The surface covered by the binder runs across helices, strands and loops of a Dabb family protein from Acidobacteriota. The binder is a nanobody, and residues are numbered sequentially along each chain rather than by an antibody scheme. All structures and changes in binding here come from computation, not measurement.

Target: MIRHIVLFKFNSNVTEAERAAVVAGFKAMPAAIAEIRDLEAGLNVVASPRAYDLALIVTFANRQDLERYVTHPAHLPAAQRGIDACAHIVSVDYETMH

Starting nanobody: QVQLQESGGGLVQPGGSLRLSCTASESLDNLLTMGWYRQISGKERELVARILFFFGLTDYSDSVKGRFTITRDNTKNTVYLQMNSLKRGDTAVYYCNAKLNDREVSEDIWGQGTQVTVSS

Predicted starting complex, target first:
Amino acid sequence: MIRHIVLFKFNSNVTEAERAAVVAGFKAMPAAIAEIRDLEAGLNVVASPRAYDLALIVTFANRQDLERYVTHPAHLPAAQRGIDACAHIVSVDYETMH
Amino acid sequence: QVQLQESGGGLVQPGGSLRLSCTASESLDNLLTMGWYRQISGKERELVARILFFFGLTDYSDSVKGRFTITRDNTKNTVYLQMNSLKRGDTAVYYCNAKLNDREVSEDIWGQGTQVTVSS
Repeated sequence: MIRHIVLFKFNSNVTEAERAAVVAGFKAMPAAIAEIRDLEAGLNVVASPRAYDLALIVTFANRQDLERYVTHPAHLPAAQRGIDACAHIVSVDYETMH
Repeated sequence: QVQLQESGGGLVQPGGSLRLSCTASESLDNLLTMGWYRQISGKERELVARILFFFGLTDYSDSVKGRFTITRDNTKNTVYLQMNSLKRGDTAVYYCNAKLNDREVSEDIWGQGTQVTVSS
């Protein structure tokens, strides 16, 4: 399995409604993208200097399915909304048995 | 401070082609997006094409899809806009744009603008 984790830092002017729309956009992807084995998206609830604002966690069977996800047409609307709302984005991709 | 160096543009007949280029003063790995917006005379600036580096996606406006192609060369910190099948309606000033991937700064960076004129 490949686990894809993305952390987002929102722009300071992004409203709660816009944040919710970003989360909803990511949560809608599994219905259209068969390569997604599991998906979780959540807003941060603990204030900290180290905290990001949103986590996206996606699980794929293998690296090939991750690559197909990256270029999938249904990924673009969610990616556009995320990129427009955020100042900083980081990620990690790692192998897992689950 | 990231700076953008634009080149290309000019006068071309309908159906012709042009290639724009834009070079960033630092690695494309430090950017969220890079691409072009255009300003048609009397209108607001609009997206033409951009690369979403983090997501590995390209984003085209409907008016240019299938005719324009954005590509990148990471070794030169450069993006290219290949503009084919140009129409009179494509006449505009084309601005290179980049967005930093930075925890503290969320400002867009703009090039000086490049005139593209499609006229017979």

Each candidate carries one or two nanobody substitutions and is compared with the current lead, initially the starting design.

Gain, loss or no change in predicted binding from R50Q with D102N?

Result: Loss. In CDR2, R50 forms a salt bridge with target D84, whereas glutamine hydrogen-bonds to target Q80, which the nanobody's D59 releases. In CDR3, N102 keeps the backbone hydrogen bond to target A87. The broken charge pair is the likelier cause, though the substitutions come together.

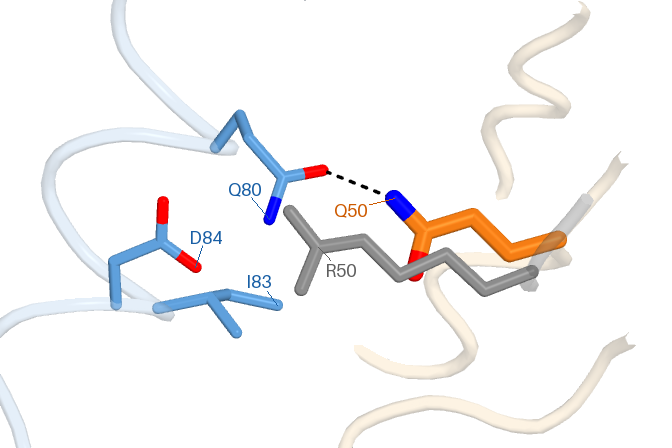
R50Q near target Q80, I83 and D84, with the old side chain gray, the new one orange and target residues blue. Dashes in these pictures mark polar contacts in a single prediction; the discussion ignores those that don't recur across predictions.

Is the R50M candidate predicted to out-bind the current lead?

Result: No, it falls short. Methionine finds no lasting partner, and the nanobody's D59 again lets go of target Q80. Both uncharged replacements forfeit the salt bridge, suggesting that target D84 favors a positive neighbor.

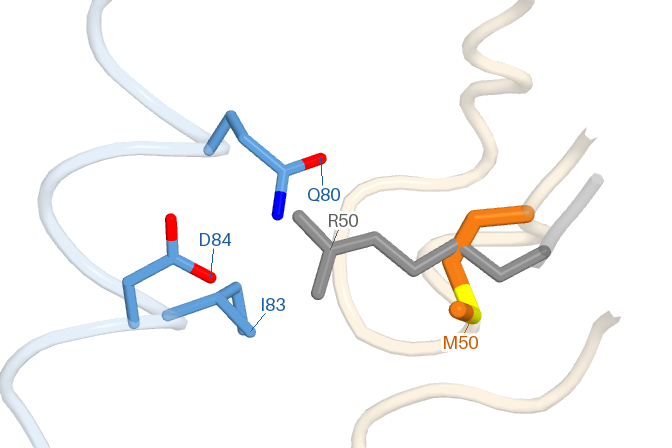
R50M near target Q80, I83 and D84.

Good or bad for predicted binding: K99I?

Result: Very bad. K99, in CDR3, hydrogen-bonds to the backbone of target I83 and C86. With isoleucine, the complex cannot be modelled reliably. A nonpolar side chain may be a poor neighbor for these polar backbone groups.

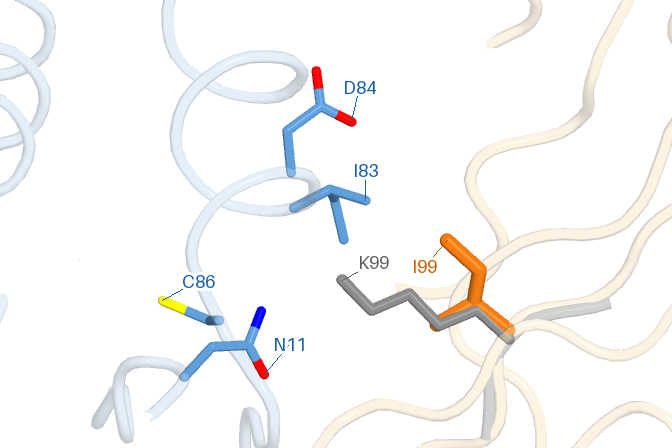
K99I near target I83, D84 and C86.

True or false: L32G strengthens predicted binding.

Result: False; binding gets much weaker. L32, in CDR1, rests against target I83, A87 and I89, and the glycine candidate has no dependable bound structure. Removing the side chain probably leaves this hydrophobic patch uncovered and may loosen the loop.

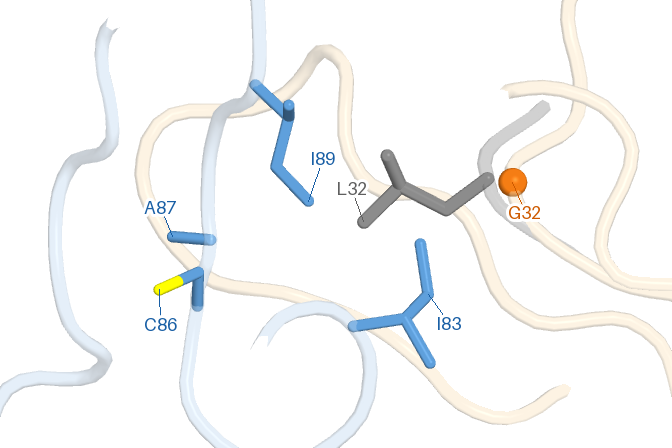
L32G near target I83, A87 and I89.

Does F54D sacrifice predicted binding strength?

Result: Yes, strength is sacrificed. F54, in CDR2, lies against target V6, I89, V90 and S91, while aspartate only grazes target V70. The neighboring F55 also loses target F8 and I89. A charge probably suits this largely nonpolar spot poorly.

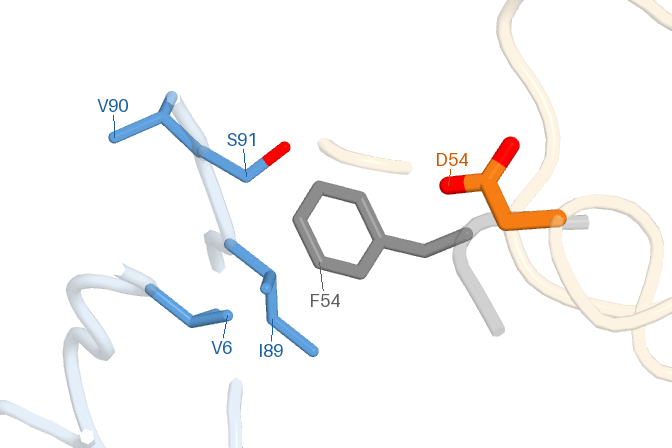
F54D near target V6, I89, V90 and S91.

Does the K99F candidate lose predicted affinity for the target?

Result: Yes, a great deal. No reliable complex emerges. Like isoleucine, phenylalanine cannot replace lysine's charge or its hydrogen bonds to the target backbone, and a larger hydrophobic group evidently offers no remedy.

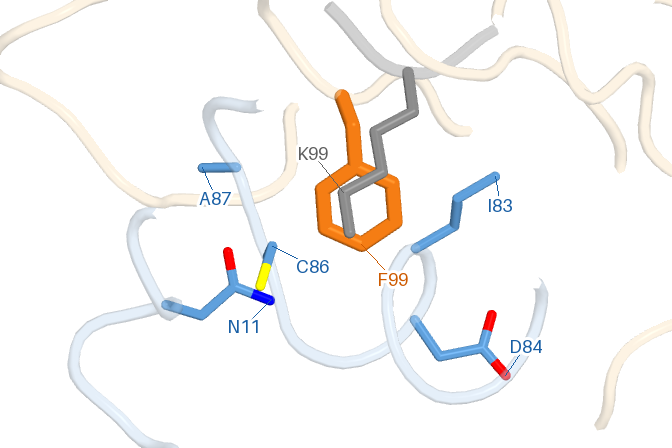
K99F near target I83, D84 and C86.

Gain, loss or no change in predicted binding from K99M with R103V?

Result: A large loss. R103, in CDR3, leans on target Y52 and H88 but sits near the like-charged target K9. Valine removes that charge along with most of the side chain, while methionine keeps roughly lysine's shape without its amino group. The binding mode becomes uncertain, and neither substitution can be blamed individually.

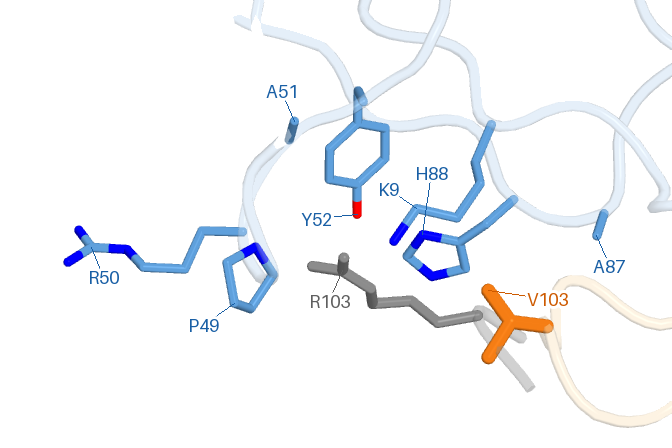
R103V near target K9, Y52 and H88.

Can a candidate with F55W and N101W out-bind the current lead in the model?

Result: No, it falls far short. F55 nestles among target F8, H75, A79, I83 and I89. N101, in CDR3, touches target H88 and hydrogen-bonds to the backbone of target I89. Either tryptophan could crowd its site, but without a trustworthy complex the cause stays open.

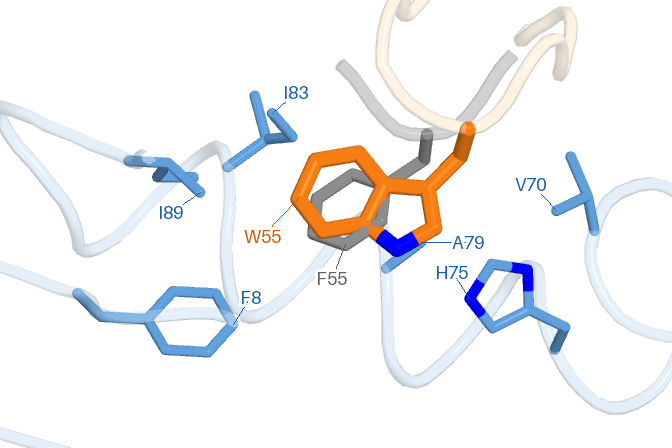
F55W near target F8, H75, A79, I83 and I89.

Good or bad for predicted binding: N101W with V105W?

Result: Very bad. V105, in CDR3, only brushes target A87, so it has little contact to lose. The model again fails to place the nanobody with confidence. N101W is common to this candidate and the previous one, making it a suspect without clearing V105W.

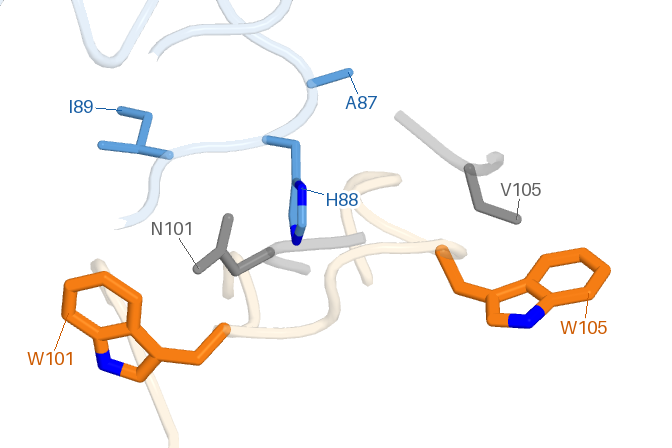
N101W and V105W near target A87, H88 and I89.

True or false: N101F strengthens predicted binding.

Result: False; binding gets much weaker. This substitution alone leaves no credible bound structure. Asparagine's small amide can bond to the target's strand backbone at I89, and the aromatic replacements are probably too bulky to make the same approach.

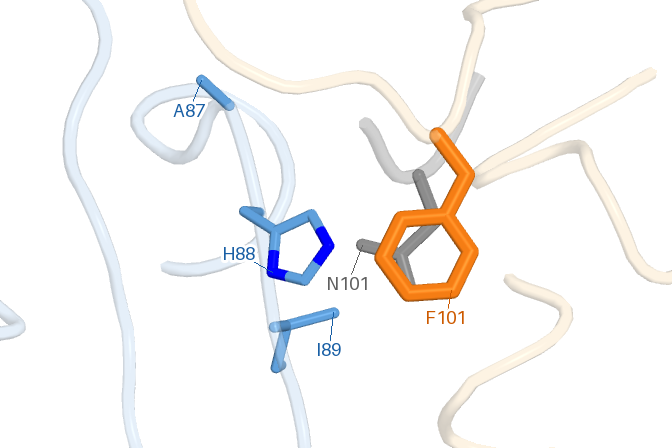
N101F near target A87, H88 and I89.

Does L52F with F54V sacrifice predicted binding strength?

Result: Yes, strength drops. L52, in CDR2, fits against A79, Q80 and I83 on a target helix, and phenylalanine keeps only the last two. V54 retains only target I89, while the nanobody's T33 loses target I83. The ring at 52 may fit the helix less well, but this pair cannot separate the two effects.

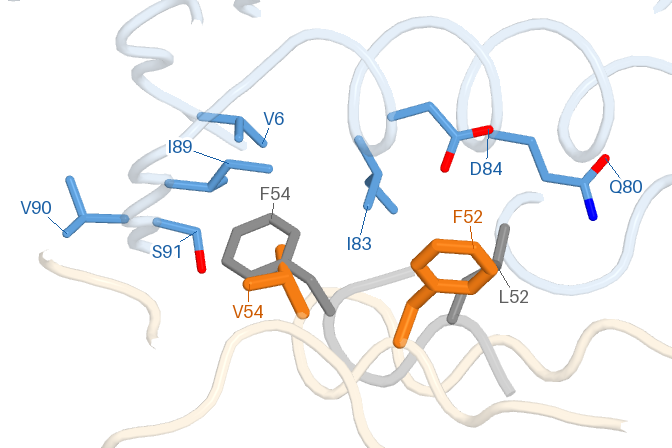
L52F and F54V near target V6, Q80, I83 and I89.

Does the L52G candidate lose predicted affinity?

Result: Yes, affinity is lost. Glycine has no side chain to reach the helix. The nanobody's L57 picks up target A79 and Q80, but its L32 and T33 both lose target I83. Leucine at 52 therefore seems to support the surrounding packing too.

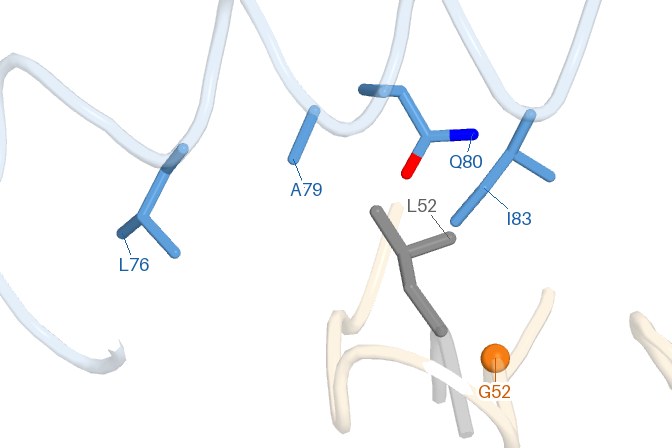
L52G near target A79, Q80 and I83.

Gain, loss or no change in predicted binding from K99I with R103H?

Result: A large loss, with no dependable complex. Histidine should ease the repulsion from target K9, yet it does not rescue K99I. Since K99I is already very damaging alone, this says little about position 103.

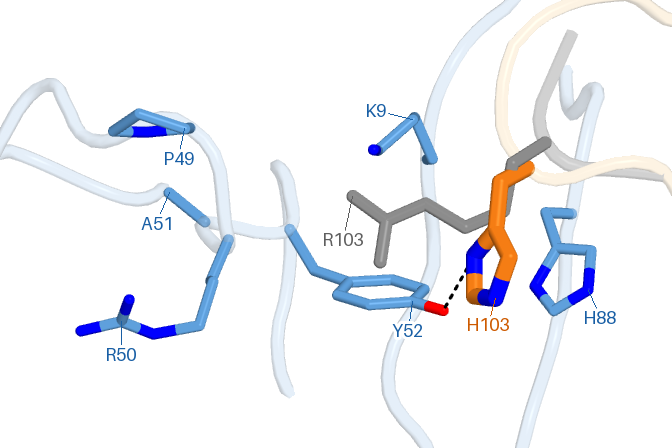
R103H near target K9, Y52 and H88.

Is a candidate with T58E and V105D predicted to out-bind the current lead?

Result: Yes, and it becomes the current lead, carrying both substitutions forward. Position 58, in CDR2, just skims target L76 before and after. D105, unlike valine, settles against target N11 and S12, hydrogen-bonding to both the side chain and backbone of S12. The nanobody's S106 adds a hydrogen bond to target N11.

A short carboxylate suits this polar loop and probably explains the gain, although it is not tested alone. K99 loses both its hydrogen bonds to the target backbone here, so those bonds may not fully explain the earlier losses at 99.

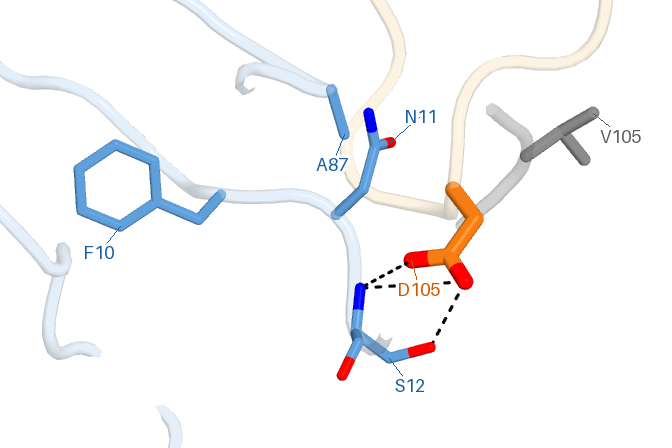
V105D near target N11, S12 and A87, with the old binder laid onto the new pose.

Good or bad for predicted binding: F54M with F55V?

Result: Bad. M54 touches only target I89, and V55 keeps just target H75 of the five residues its ring reached. The nanobody's L32 and T33 also slip off target I83. Valine is plausibly too small for the site at 55, though methionine may contribute.

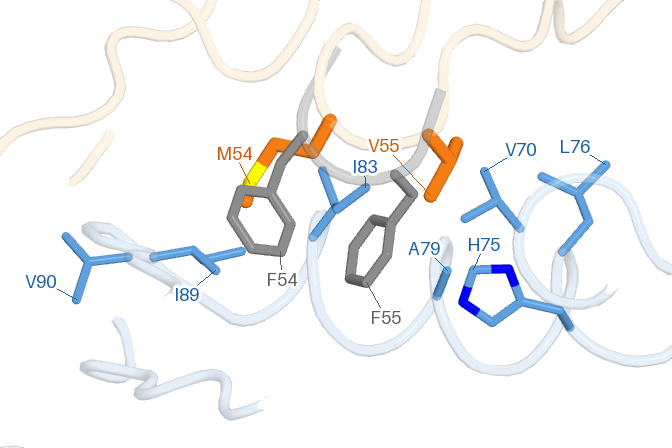
F54M and F55V near target H75, A79, I83 and I89.

True or false: F54V strengthens predicted binding.

Result: True, binding improves, and F54V joins the current lead. Valine keeps only target I89 of phenylalanine's four partners, but the nanobody's F55 now reaches target F26. A compact nonpolar neighbor may let that ring seat better, outweighing the lost contacts. This also casts suspicion on L52F in the earlier pairing, although the lead has changed since.

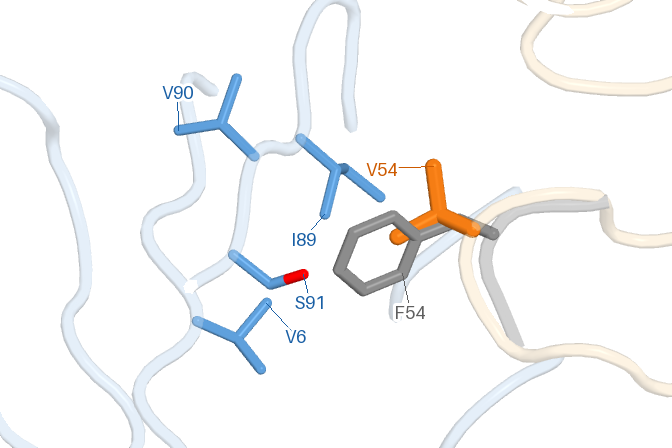
F54V near target V6, I89, V90 and S91.

Does R50L with D105Q sacrifice predicted binding strength?

Result: Yes, heavily. Leucine gives up the salt bridge to target D84 and merely grazes target Q80. Glutamine, longer than aspartate and uncharged, keeps no stable hold on target N11 or S12. Two polar anchors disappear together, and both losses probably count.

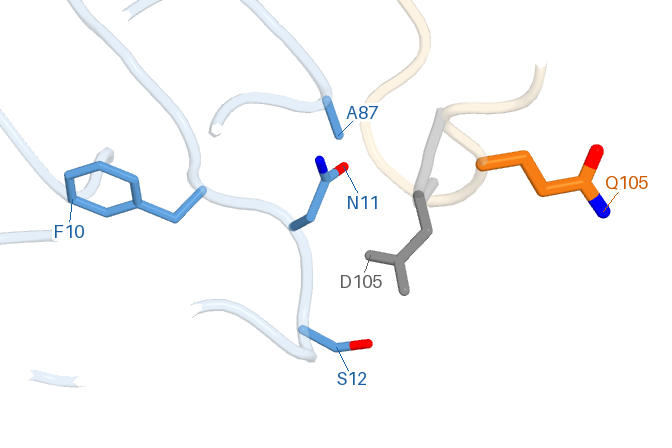
D105Q near target F10, N11, S12 and A87.

Does a candidate with L52Q and G56Y lose predicted affinity?

Result: Yes, a great deal. Q52 hydrogen-bonds to target Q80 but abandons leucine's packing against target A79 and I83. In CDR2, G56 lightly touches target V70, whereas tyrosine finds no regular partner. The nanobody's F55 also loses target F26 and I89. One new hydrogen bond apparently cannot repay the lost packing, whichever substitution is more responsible.

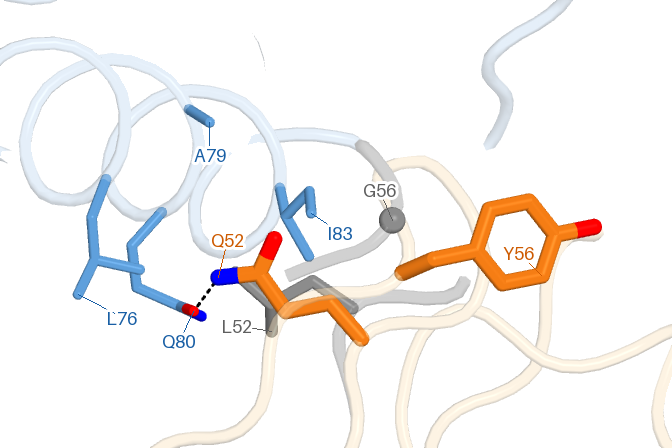
L52Q and G56Y near target L76, A79, Q80 and I83.

Gain, loss or no change in predicted binding from L52R?

Result: A large loss, and the nanobody can no longer be placed reliably. Arginine brings a long, charged side chain to a spot bordered by target A79 and I83. Together with the phenylalanine, glycine and glutamine candidates, this suggests a need for a medium-sized hydrophobic residue.

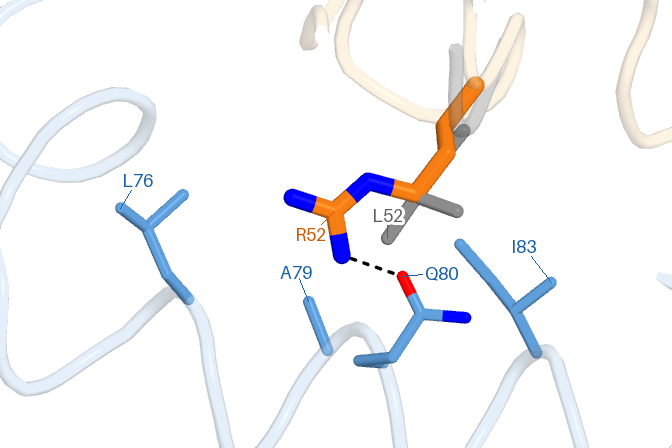
L52R near target A79, Q80 and I83.

The best design overall carries F54V, T58E and V105D. It is predicted to bind far better than the starting nanobody, with a confidently modelled interface.

Final nanobody: QVQLQESGGGLVQPGGSLRLSCTASESLDNLLTMGWYRQISGKERELVARILFVFGLEDYSDSVKGRFTITRDNTKNTVYLQMNSLKRGDTAVYYCNAKLNDREDSEDIWGQGTQVTVSS

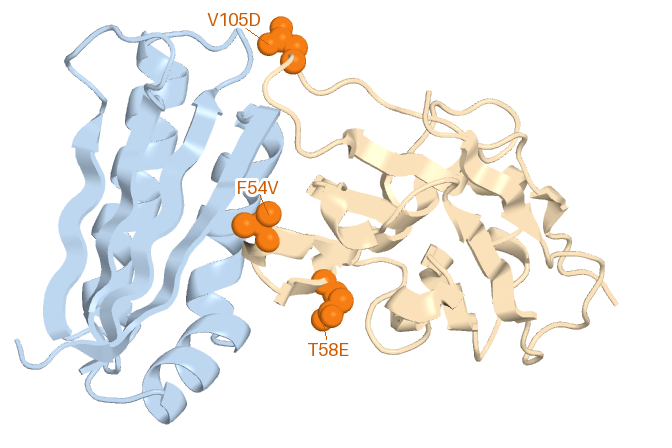
The final complex, with the target pale blue, the binder pale orange and side chains that differ from the start as orange spheres.

For this target, the predictions favor a hydrophobic center with well-matched polar contacts around it. The nanobody's L32, L52 and F55 cover the patch around target A79, I83 and I89, with the F55 ring also reaching target F8, F26 and H75. Position 54 does best with a compact nonpolar valine, despite its fewer contacts.

Around that center, the predictions favor arginine at nanobody position 50 opposite target D84, asparagine at 101 against the backbone of target I89, and aspartate at 105 beside target N11 and S12. Lysine at 99 is worth keeping, although its final contacts do not explain why. The value of E58 remains unresolved.

The changes to avoid, by these predictions, are glycine at nanobody positions 32 or 52, arginine at 52, aspartate at 54, aromatic bulk at 101, hydrophobic replacements at 99 and removal of the positive charge at 50. Resizing F55 also looks risky, though it is only tested alongside other substitutions.